User: A tyrosine in this site hydrogen-bonds directly to the binder's backbone. It belongs to a DUF2513 domain-containing protein from Bacilli, the target of a 78-residue minibinder.

Target sequence: MITIGESFELFLETLKHSNPNVLTLSDELIEYYLLEGFAIEAPAYLSKFTLDRLSNEGIIDKEILGESKRLQSVYFLIDQMKVWDSPSIKKSSEWKEVFSLSDKICELVHKKWTDEEIEYLKTL

Starting binder: MRAVVAGALVFMDMGNPPYFIQKLHRYIPFKRARYERAGLEPYDASRTLAIIEILRRYPAADPGEREELKRQVRALEN

This is the structural model for those sequences.
Amino acid sequence: MITIGESFELFLETLKHSNPNVLTLSDELIEYYLLEGFAIEAPAYLSKFTLDRLSNEGIIDKEILGESKRLQSVYFLIDQMKVWDSPSIKKSSEWKEVFSLSDKICELVHKKWTDEEIEYLKTL
Amino acid sequence: MRAVVAGALVFMDMGNPPYFIQKLHRYIPFKRARYERAGLEPYDASRTLAIIEILRRYPAADPGEREELKRQVRALEN
């Protein structure tokens, strides 16, 4: 079983790869972070299994959990759509919601935990 | 490989390896295409394909074999 620290680290990695600042990168890097990163990471690290683990340990609070569940729902929606290309990523309202939720969740995590606390939690 | 390994372990623990197998089958062509565009050597999918095979065997495995399959998945990370 992966550790709670690994779950938290990979949860944060998922959010980093779907951060709105990814849109400032070249099309090749946008595709790298979203098609090779987020696409495989979101179904695992935003799963009910992962989110419940993090919530039960108090690592994420109710607000972070709620926003993360919303992000997971948007992922399942776009997973069924033909929007996995750089032009669609930049234009789709569903992708805009992914970036907005990811940014919000990161903000909430850093409001709850300092950078030092985050690094400690990844060791658990 | 870290993301693939950890994702496989998550879906083994969730009891839903087939769903992650489906995701990995899409992952390989995305990676292969990027390597091609970048002029890199062809993407070596052998470790990811090995993980797919382990995931296929997991539902029918007894508890002892399941623990060994998880160990094999972790060993494929690096």
């Amino acid at each position: 079983m992966i550790t709670i620290g690994e779950s938290f680290e990979l949860f944060l990695e998922t959010l980093k790869h779907s951060n709105p600042n990814v849109l400032t990168l070249s099309d090749e890097l946008i595709e790298y972070y979203l098609l090779e990163g987020f696409a495989i990471e979101a179904p695992a690290y935003l799963s009910k299994f992962t989110l419940d683990r993090l919530s039960n340990e108090g690592i994420i609070d109710k607000e972070i959990l709620g926003e993360s569940k919303r992000l997971q729902s948007v992922y399942f929606l776009i997973d069924q759509m033909k929007v996995w290309d750089s032009p669609s990523i930049k234009k789709s309202s569903e992708w805009k919601e992914v970036f907005s939720l990811s940014d919000k969740i990161c903000e909430l995590v850093h409001k709850k935990w300092t950078d030092e606390e985050i690094e400690y939690l990844k060791t658990l | 490989m870290r993301a693939v390994v950890a994702g496989a372990l998550v879906f083994m623990d969730m009891g839903n390896p087939p769903y992650f197998i489906q995701k990995l089958h899409r992952y390989i062509p995305f990676k292969r295409a990027r390597y091609e565009r970048a002029g890199l050597e062809p993407y070596d999918a052998s470790r990811t394909l090995a993980i797919i095979e382990i995931l296929r065997r997991y539902p029918a495995a007894d508890p002892g074999e399941r623990e060994e399959l998880k160990r094999q998945v972790r060993a494929l990370e690096n």

How do they meet?

Model: The structures and outcomes here are all predictions, with no binding measurements behind them. That tyrosine, target Y45, bonds to binder A3 and G7 in helix 1, which covers a largely nonpolar patch including target I2, P43, A44 and F49. Binder helix 2 lies over target L35 and I40 and pairs positive side chains with target E31, E36 and D79. The starting binder is the baseline until a mutant outranks it.

User: What does R2->I/R34->E do?

Model: It scores far below the baseline. Binder R2 normally forms a salt bridge with target E9, and binder R34 with target E36. The mutant cannot be placed reliably, but removing both positive charges and adding a negative one plausibly suits this acidic surface poorly.

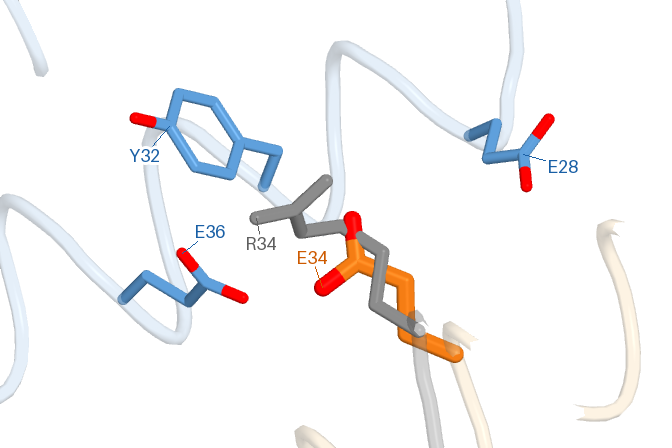
R34->E is shown with the old side chain gray, the new one orange, and target E28, Y32 and E36 blue. Throughout, dashed lines are the polar contacts of just the one model drawn; the description keeps to bonds found in a majority of the models.

User: And R2->A/K31->L/R74->M?

Model: The modelled interaction gets weaker. These mutations remove salt bridges to target E9, E36 and E6, respectively. The leucine still rests against target E36, but the alanine has no lasting partner and the methionine only grazes target M1. Contacts gained elsewhere apparently do not repay the lost charge pairing.

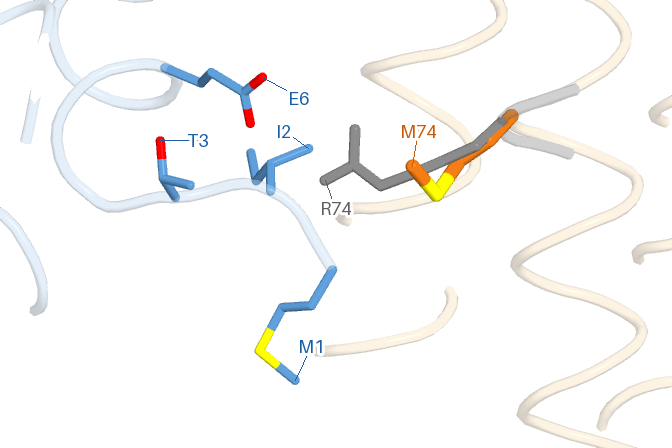
R74->M is shown with target M1, I2, T3 and E6.

User: How does D13->Y/R34->H fare?

Model: It ranks worse. In helix 1, tyrosine keeps the aspartate's contacts with target M1 and F49. In helix 2, histidine retains target Y32 but loses E36. Being shorter than arginine and mostly uncharged, it is the likelier cause, though neither mutation is isolated.

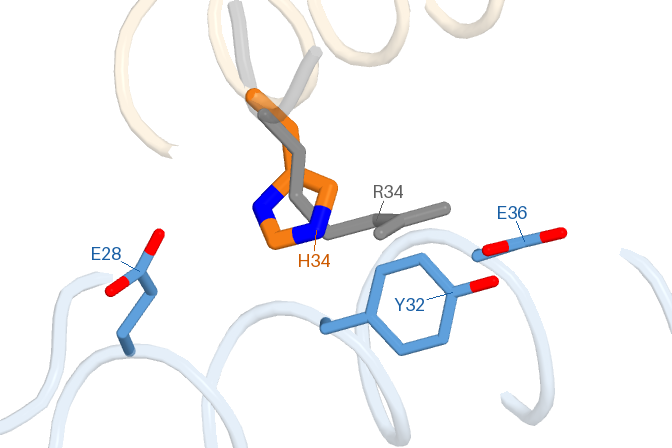
R34->H appears beside target E28, Y32 and E36.

User: What about L24->F/F30->Y?

Model: The predicted effect is strongly negative. In the baseline's helix 2, L24 brushes target I40 and binder F30 sits against target L35. No dependable arrangement emerges for the mutant, so crowding by the new ring or a poorly accommodated hydroxyl remains a guess.

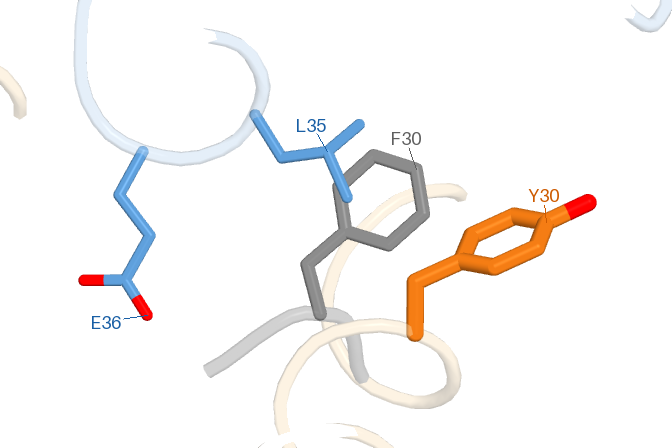
F30->Y is drawn with target L35 and E36.

User: What happens with V10->L/A38->I?

Model: This mutant scores below the baseline. Binder position 10 expands from target A44 to reach I2, Y45 and F49 too, while the isoleucine presses on target E28, which alanine hardly reaches. However, binder D13, M14 and R74 each lose a contact, suggesting that the added bulk shifts the fit.

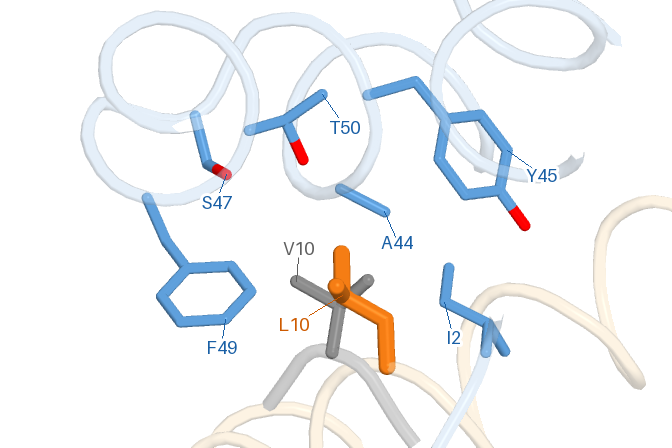
V10->L appears among target I2, A44, Y45 and F49.

User: And D13->S/F20->E/F30->Y?

Model: It ranks far worse. The original side chains cover target M1 and F49, I40, and L35, respectively, and the mutant's placement is uncertain. Putting a carboxylate against nonpolar target I40 is plausibly costly, although the other mutations may contribute.

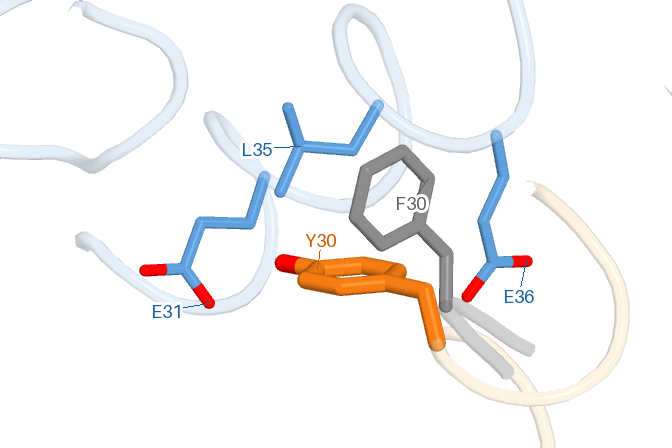
F30->Y is overlaid on the earlier design's pose, with target E31, L35 and E36.

User: What does Y27->H/R74->L do?

Model: The modelled interaction gets much stronger, and both mutations enter the baseline. Binder H27, in helix 2, keeps tyrosine's packing against target E36 and I40 and adds a hydrogen bond to the E36 backbone. Nearby, binder Y19 bonds to target D79, and binder R26 reaches target Y75 and W84. In helix 4, leucine gives up arginine's contacts with target M1, I2 and E6. The compact, hydrogen-bonding histidine may fit better, but the gain belongs to the pair.

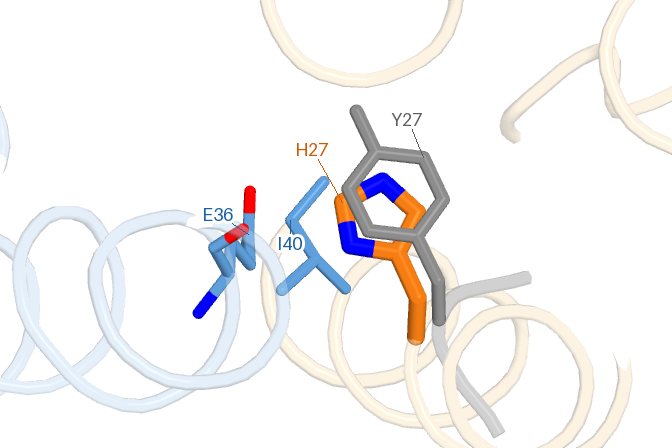
Y27->H is shown beside target E36 and I40.

User: How about A6->L/F30->V/L74->R?

Model: It scores above the baseline and replaces it. Where alanine touches target I2 and Y45, binder L6 also reaches target E6 and L10, plausibly filling spare room. Binder V30 keeps the contact with target L35, and the restored arginine pairs with target E6 and bonds to the M1 backbone. Contacts around target Y75 also rearrange, and no single mutation can be credited.

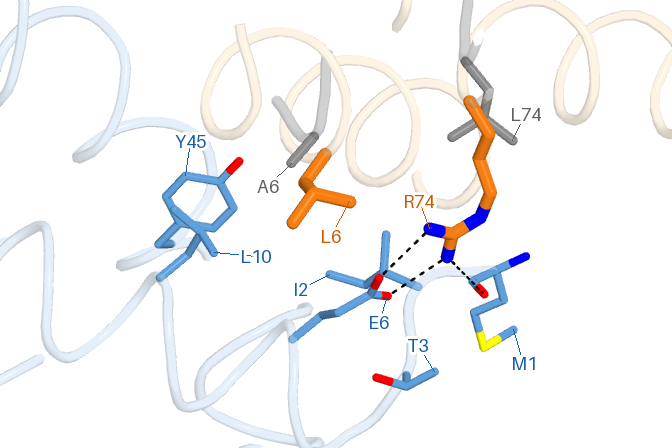
A6->L and L74->R appear with target M1, I2, E6, L10 and Y45.

User: And H25->R/E36->A, on the binder?

Model: The ranking is essentially unchanged, so the baseline stays. Neither helix 2 position holds a lasting contact with the target before or after, which fits the neutral result.

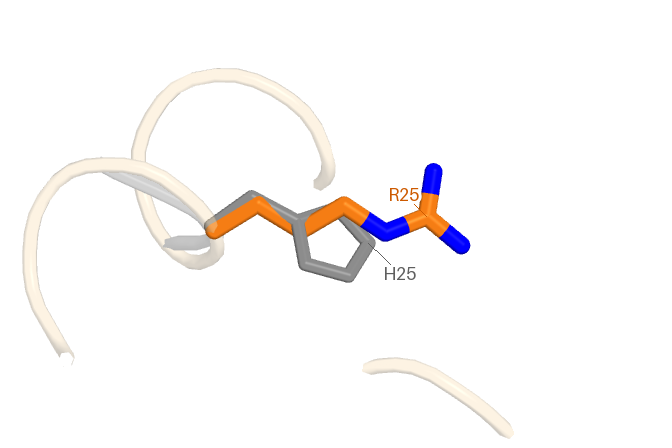
H25->R is shown with no target residue near enough to draw.

User: What comes of R2->K/R34->E?

Model: The predicted effect is large and negative. Lysine preserves the salt bridge to target E9, whereas binder position 34 trades its packing on target Y32 and bridge to E36 for a negative charge beside that same glutamate. Repulsion in place of attraction is the likeliest explanation.

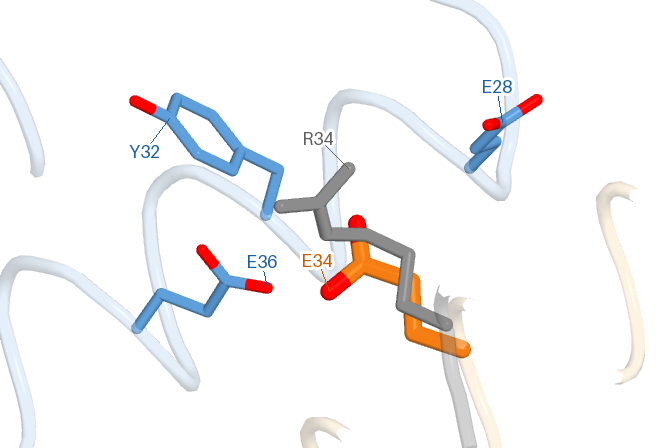
R34->E is drawn with target E28, Y32 and E36.

User: How does A38->Q/Y43->F/T48->V compare?

Model: It ranks worse. Glutamine turns alanine's glancing contact with target E28 into packing and a hydrogen bond, while binder positions 43, in a loop, and 48, in helix 3, stay off the interface. These contacts do not explain the decline.

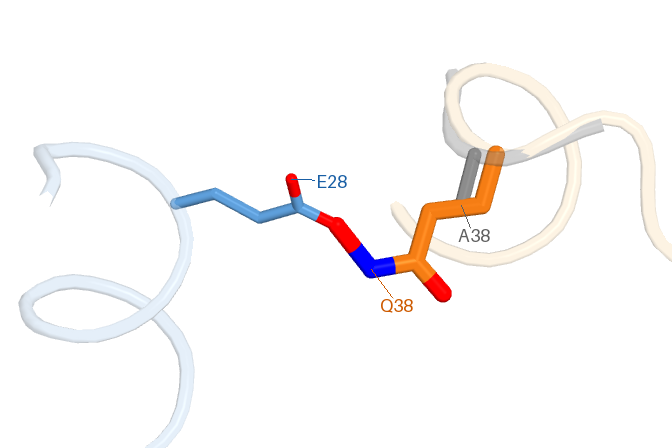
A38->Q appears next to target E28.

User: What about V30->R/K31->R/D62->S?

Model: The modelled interaction gets much weaker. Binder R30 keeps target L35 and adds W84 and a salt bridge to D79, binder R31 still pairs with target E36, and loop position 62 remains unengaged. Yet binder L6 loses target I2 and E6, and binder M14 loses target S47. The gains along helix 2 may come at the expense of seating helix 1.

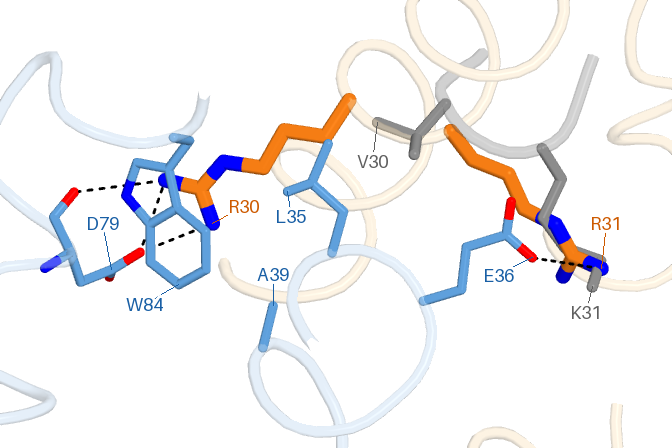
V30->R and K31->R are shown with target L35, E36, D79 and W84.

User: And V10->I/G64->D?

Model: It scores about level with the baseline and is not kept. Isoleucine retains valine's contacts with target I2 and A44 and adds Y45, so the extra carbon seems tolerated without reward. Binder position 64, in helix 4, has no steady partner either way.

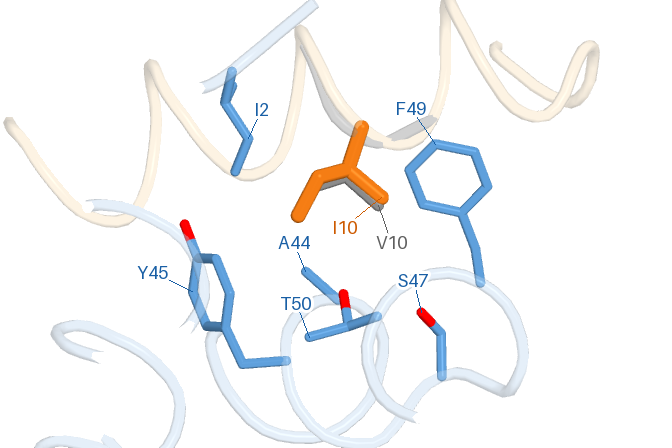
V10->I is drawn among target I2, A44, Y45 and F49.

User: What does L9->R/D13->Y/R34->Q do?

Model: This mutant ranks far worse. In the baseline, these positions contact target I2, then M1 and F49, then Y32 and E36. The new complex is too uncertain to read, but a charge facing nonpolar target I2 and a neutral amide replacing a salt-bridging arginine could both hurt.

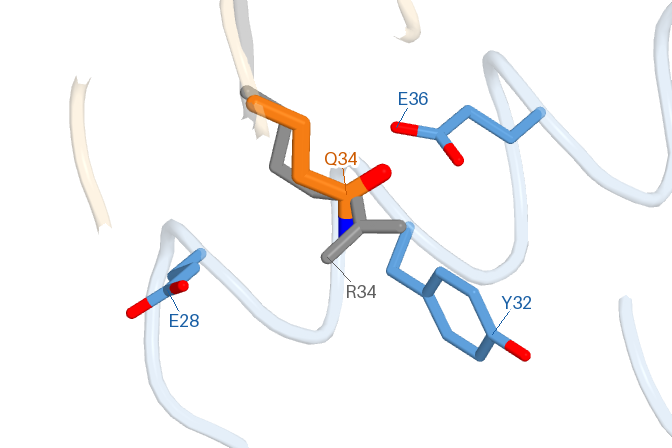
R34->Q is overlaid on the earlier design's pose, with target E28, Y32 and E36.

User: How does A3->E/A38->N fare?

Model: Its predicted effect is negative. Binder E3 keeps the backbone bond to target Y45 but brings its charge close to target E41, where repulsion is likely. The asparagine leans on target E28, as isoleucine and glutamine do at this position, again without a net benefit.

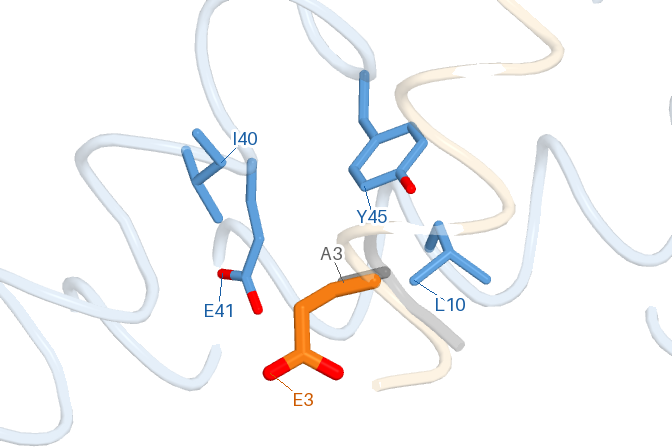
A3->E appears with target L10, I40, E41 and Y45.

User: What happens with M14->E/Y19->W?

Model: It scores far below the baseline. Glutamate keeps methionine's contact with target F49 but loses S47, while tryptophan keeps target P43 and adds F76. Binder L6, L24 and V30 lose their hold on target I2, I40 and L35, respectively. A charge against an aromatic ring, a bulkier side chain, or both may disturb the wider packing.

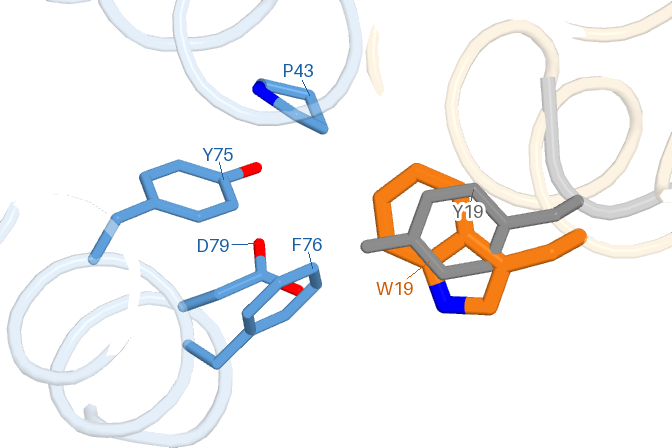
Y19->W is shown with target P43, Y75, F76 and D79.

User: And P29->A/A33->R?

Model: The predicted effect is positive, and this mutant becomes the baseline. Neither position holds onto the target, before or after. Elsewhere, the bond from binder H27 to the target E36 backbone appears again, and binder Y19 leaves target P43. The benefit is probably indirect: replacing proline may steady helix 2, and arginine may complement the target's negative charge from a distance.

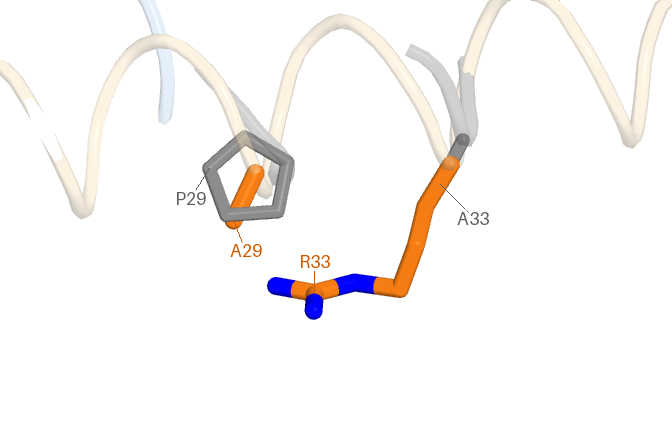
P29->A and A33->R are shown with no target residue near enough to draw.

User: What about L9->W/F11->Y/F20->E?

Model: The modelled interaction gets far weaker. Baseline L9 rests on target I2, binder F11 on target P43 and A44, and binder F20 on target I40. The mutant has no trustworthy docking arrangement. Glutamate at binder position 20 is again suspect, though added bulk and polarity in helix 1 could also matter.

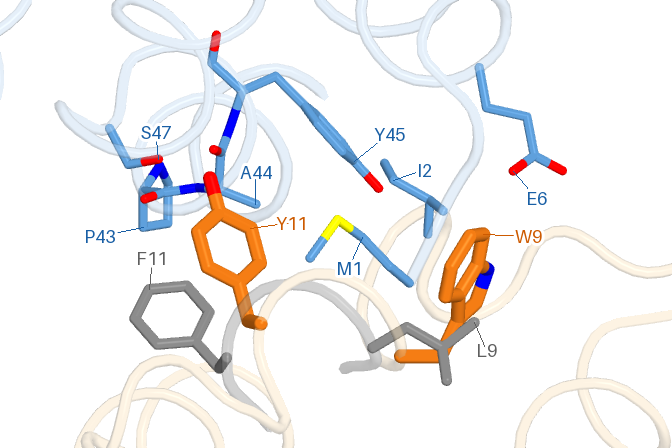
F11->Y and L9->W are overlaid on the earlier design's pose, with target M1, I2, P43 and A44.

User: How does L9->V/V10->I compare?

Model: It ranks about the same, leaving the baseline in place. Binder V9 keeps target I2 and adds M1, while binder I10 again adds target Y45. This stretch of helix 1 appears to accept modest aliphatic swaps.

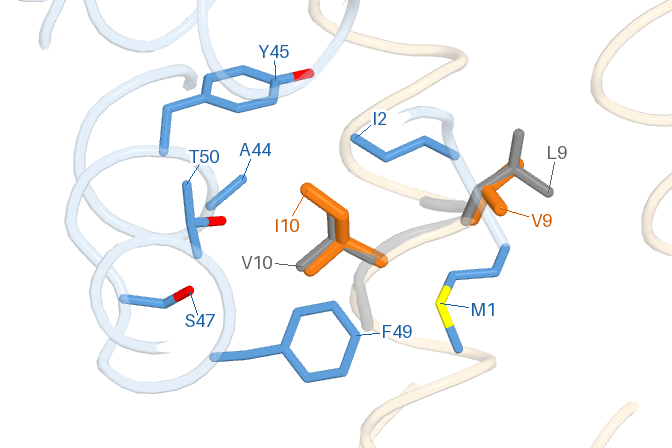
V10->I and L9->V appear with target M1, I2, A44 and Y45.

User: Which design is best overall?

Model: The one carrying A6->L/Y27->H/P29->A/F30->V/A33->R, with binder R74 restored. It ranks far better than the start, and its interface is predicted with confidence.

Final binder: MRAVVLGALVFMDMGNPPYFIQKLHRHIAVKRRRYERAGLEPYDASRTLAIIEILRRYPAADPGEREELKRQVRALEN

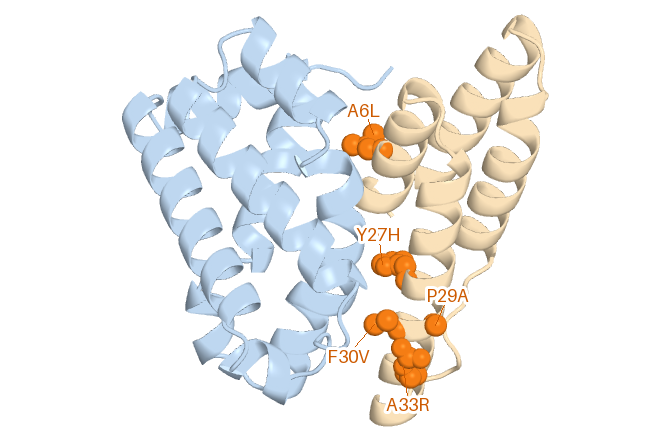
The final complex shows the target in pale blue and the binder in pale orange, with side chains that differ from the start as orange spheres.

User: What does this target want from a binder?

Model: The predictions favor close nonpolar packing bordered by positive charges. On binder helix 1, that means small A3 and G7 beside target Y45, leucine at position 6, modest aliphatic side chains at 9 and 10, and hydrophobic F11 and M14 over target P43, A44 and F49. On helix 2, they favor binder F20, L24 and V30 against target I40 and L35, histidine at 27 bonding to the target E36 backbone, and the pairing of alanine at 29 with arginine at 33.

Basic binder residues meet the target's acids: K31 and R34 pair with E36, K23 and R26 with D79, R2 with E9, R37 with E31, and R74 with E6. Every mutant replacing binder R34 ranks worse, although each carries other mutations too.

The predictions argue against acids at binder positions 3 and 34, charges at the nonpolar positions 9, 14, 20 and 30, tyrosine at 30, and larger side chains at 38, all inferred from combined mutations. An added contact is not enough to improve a design, particularly when it costs packing elsewhere.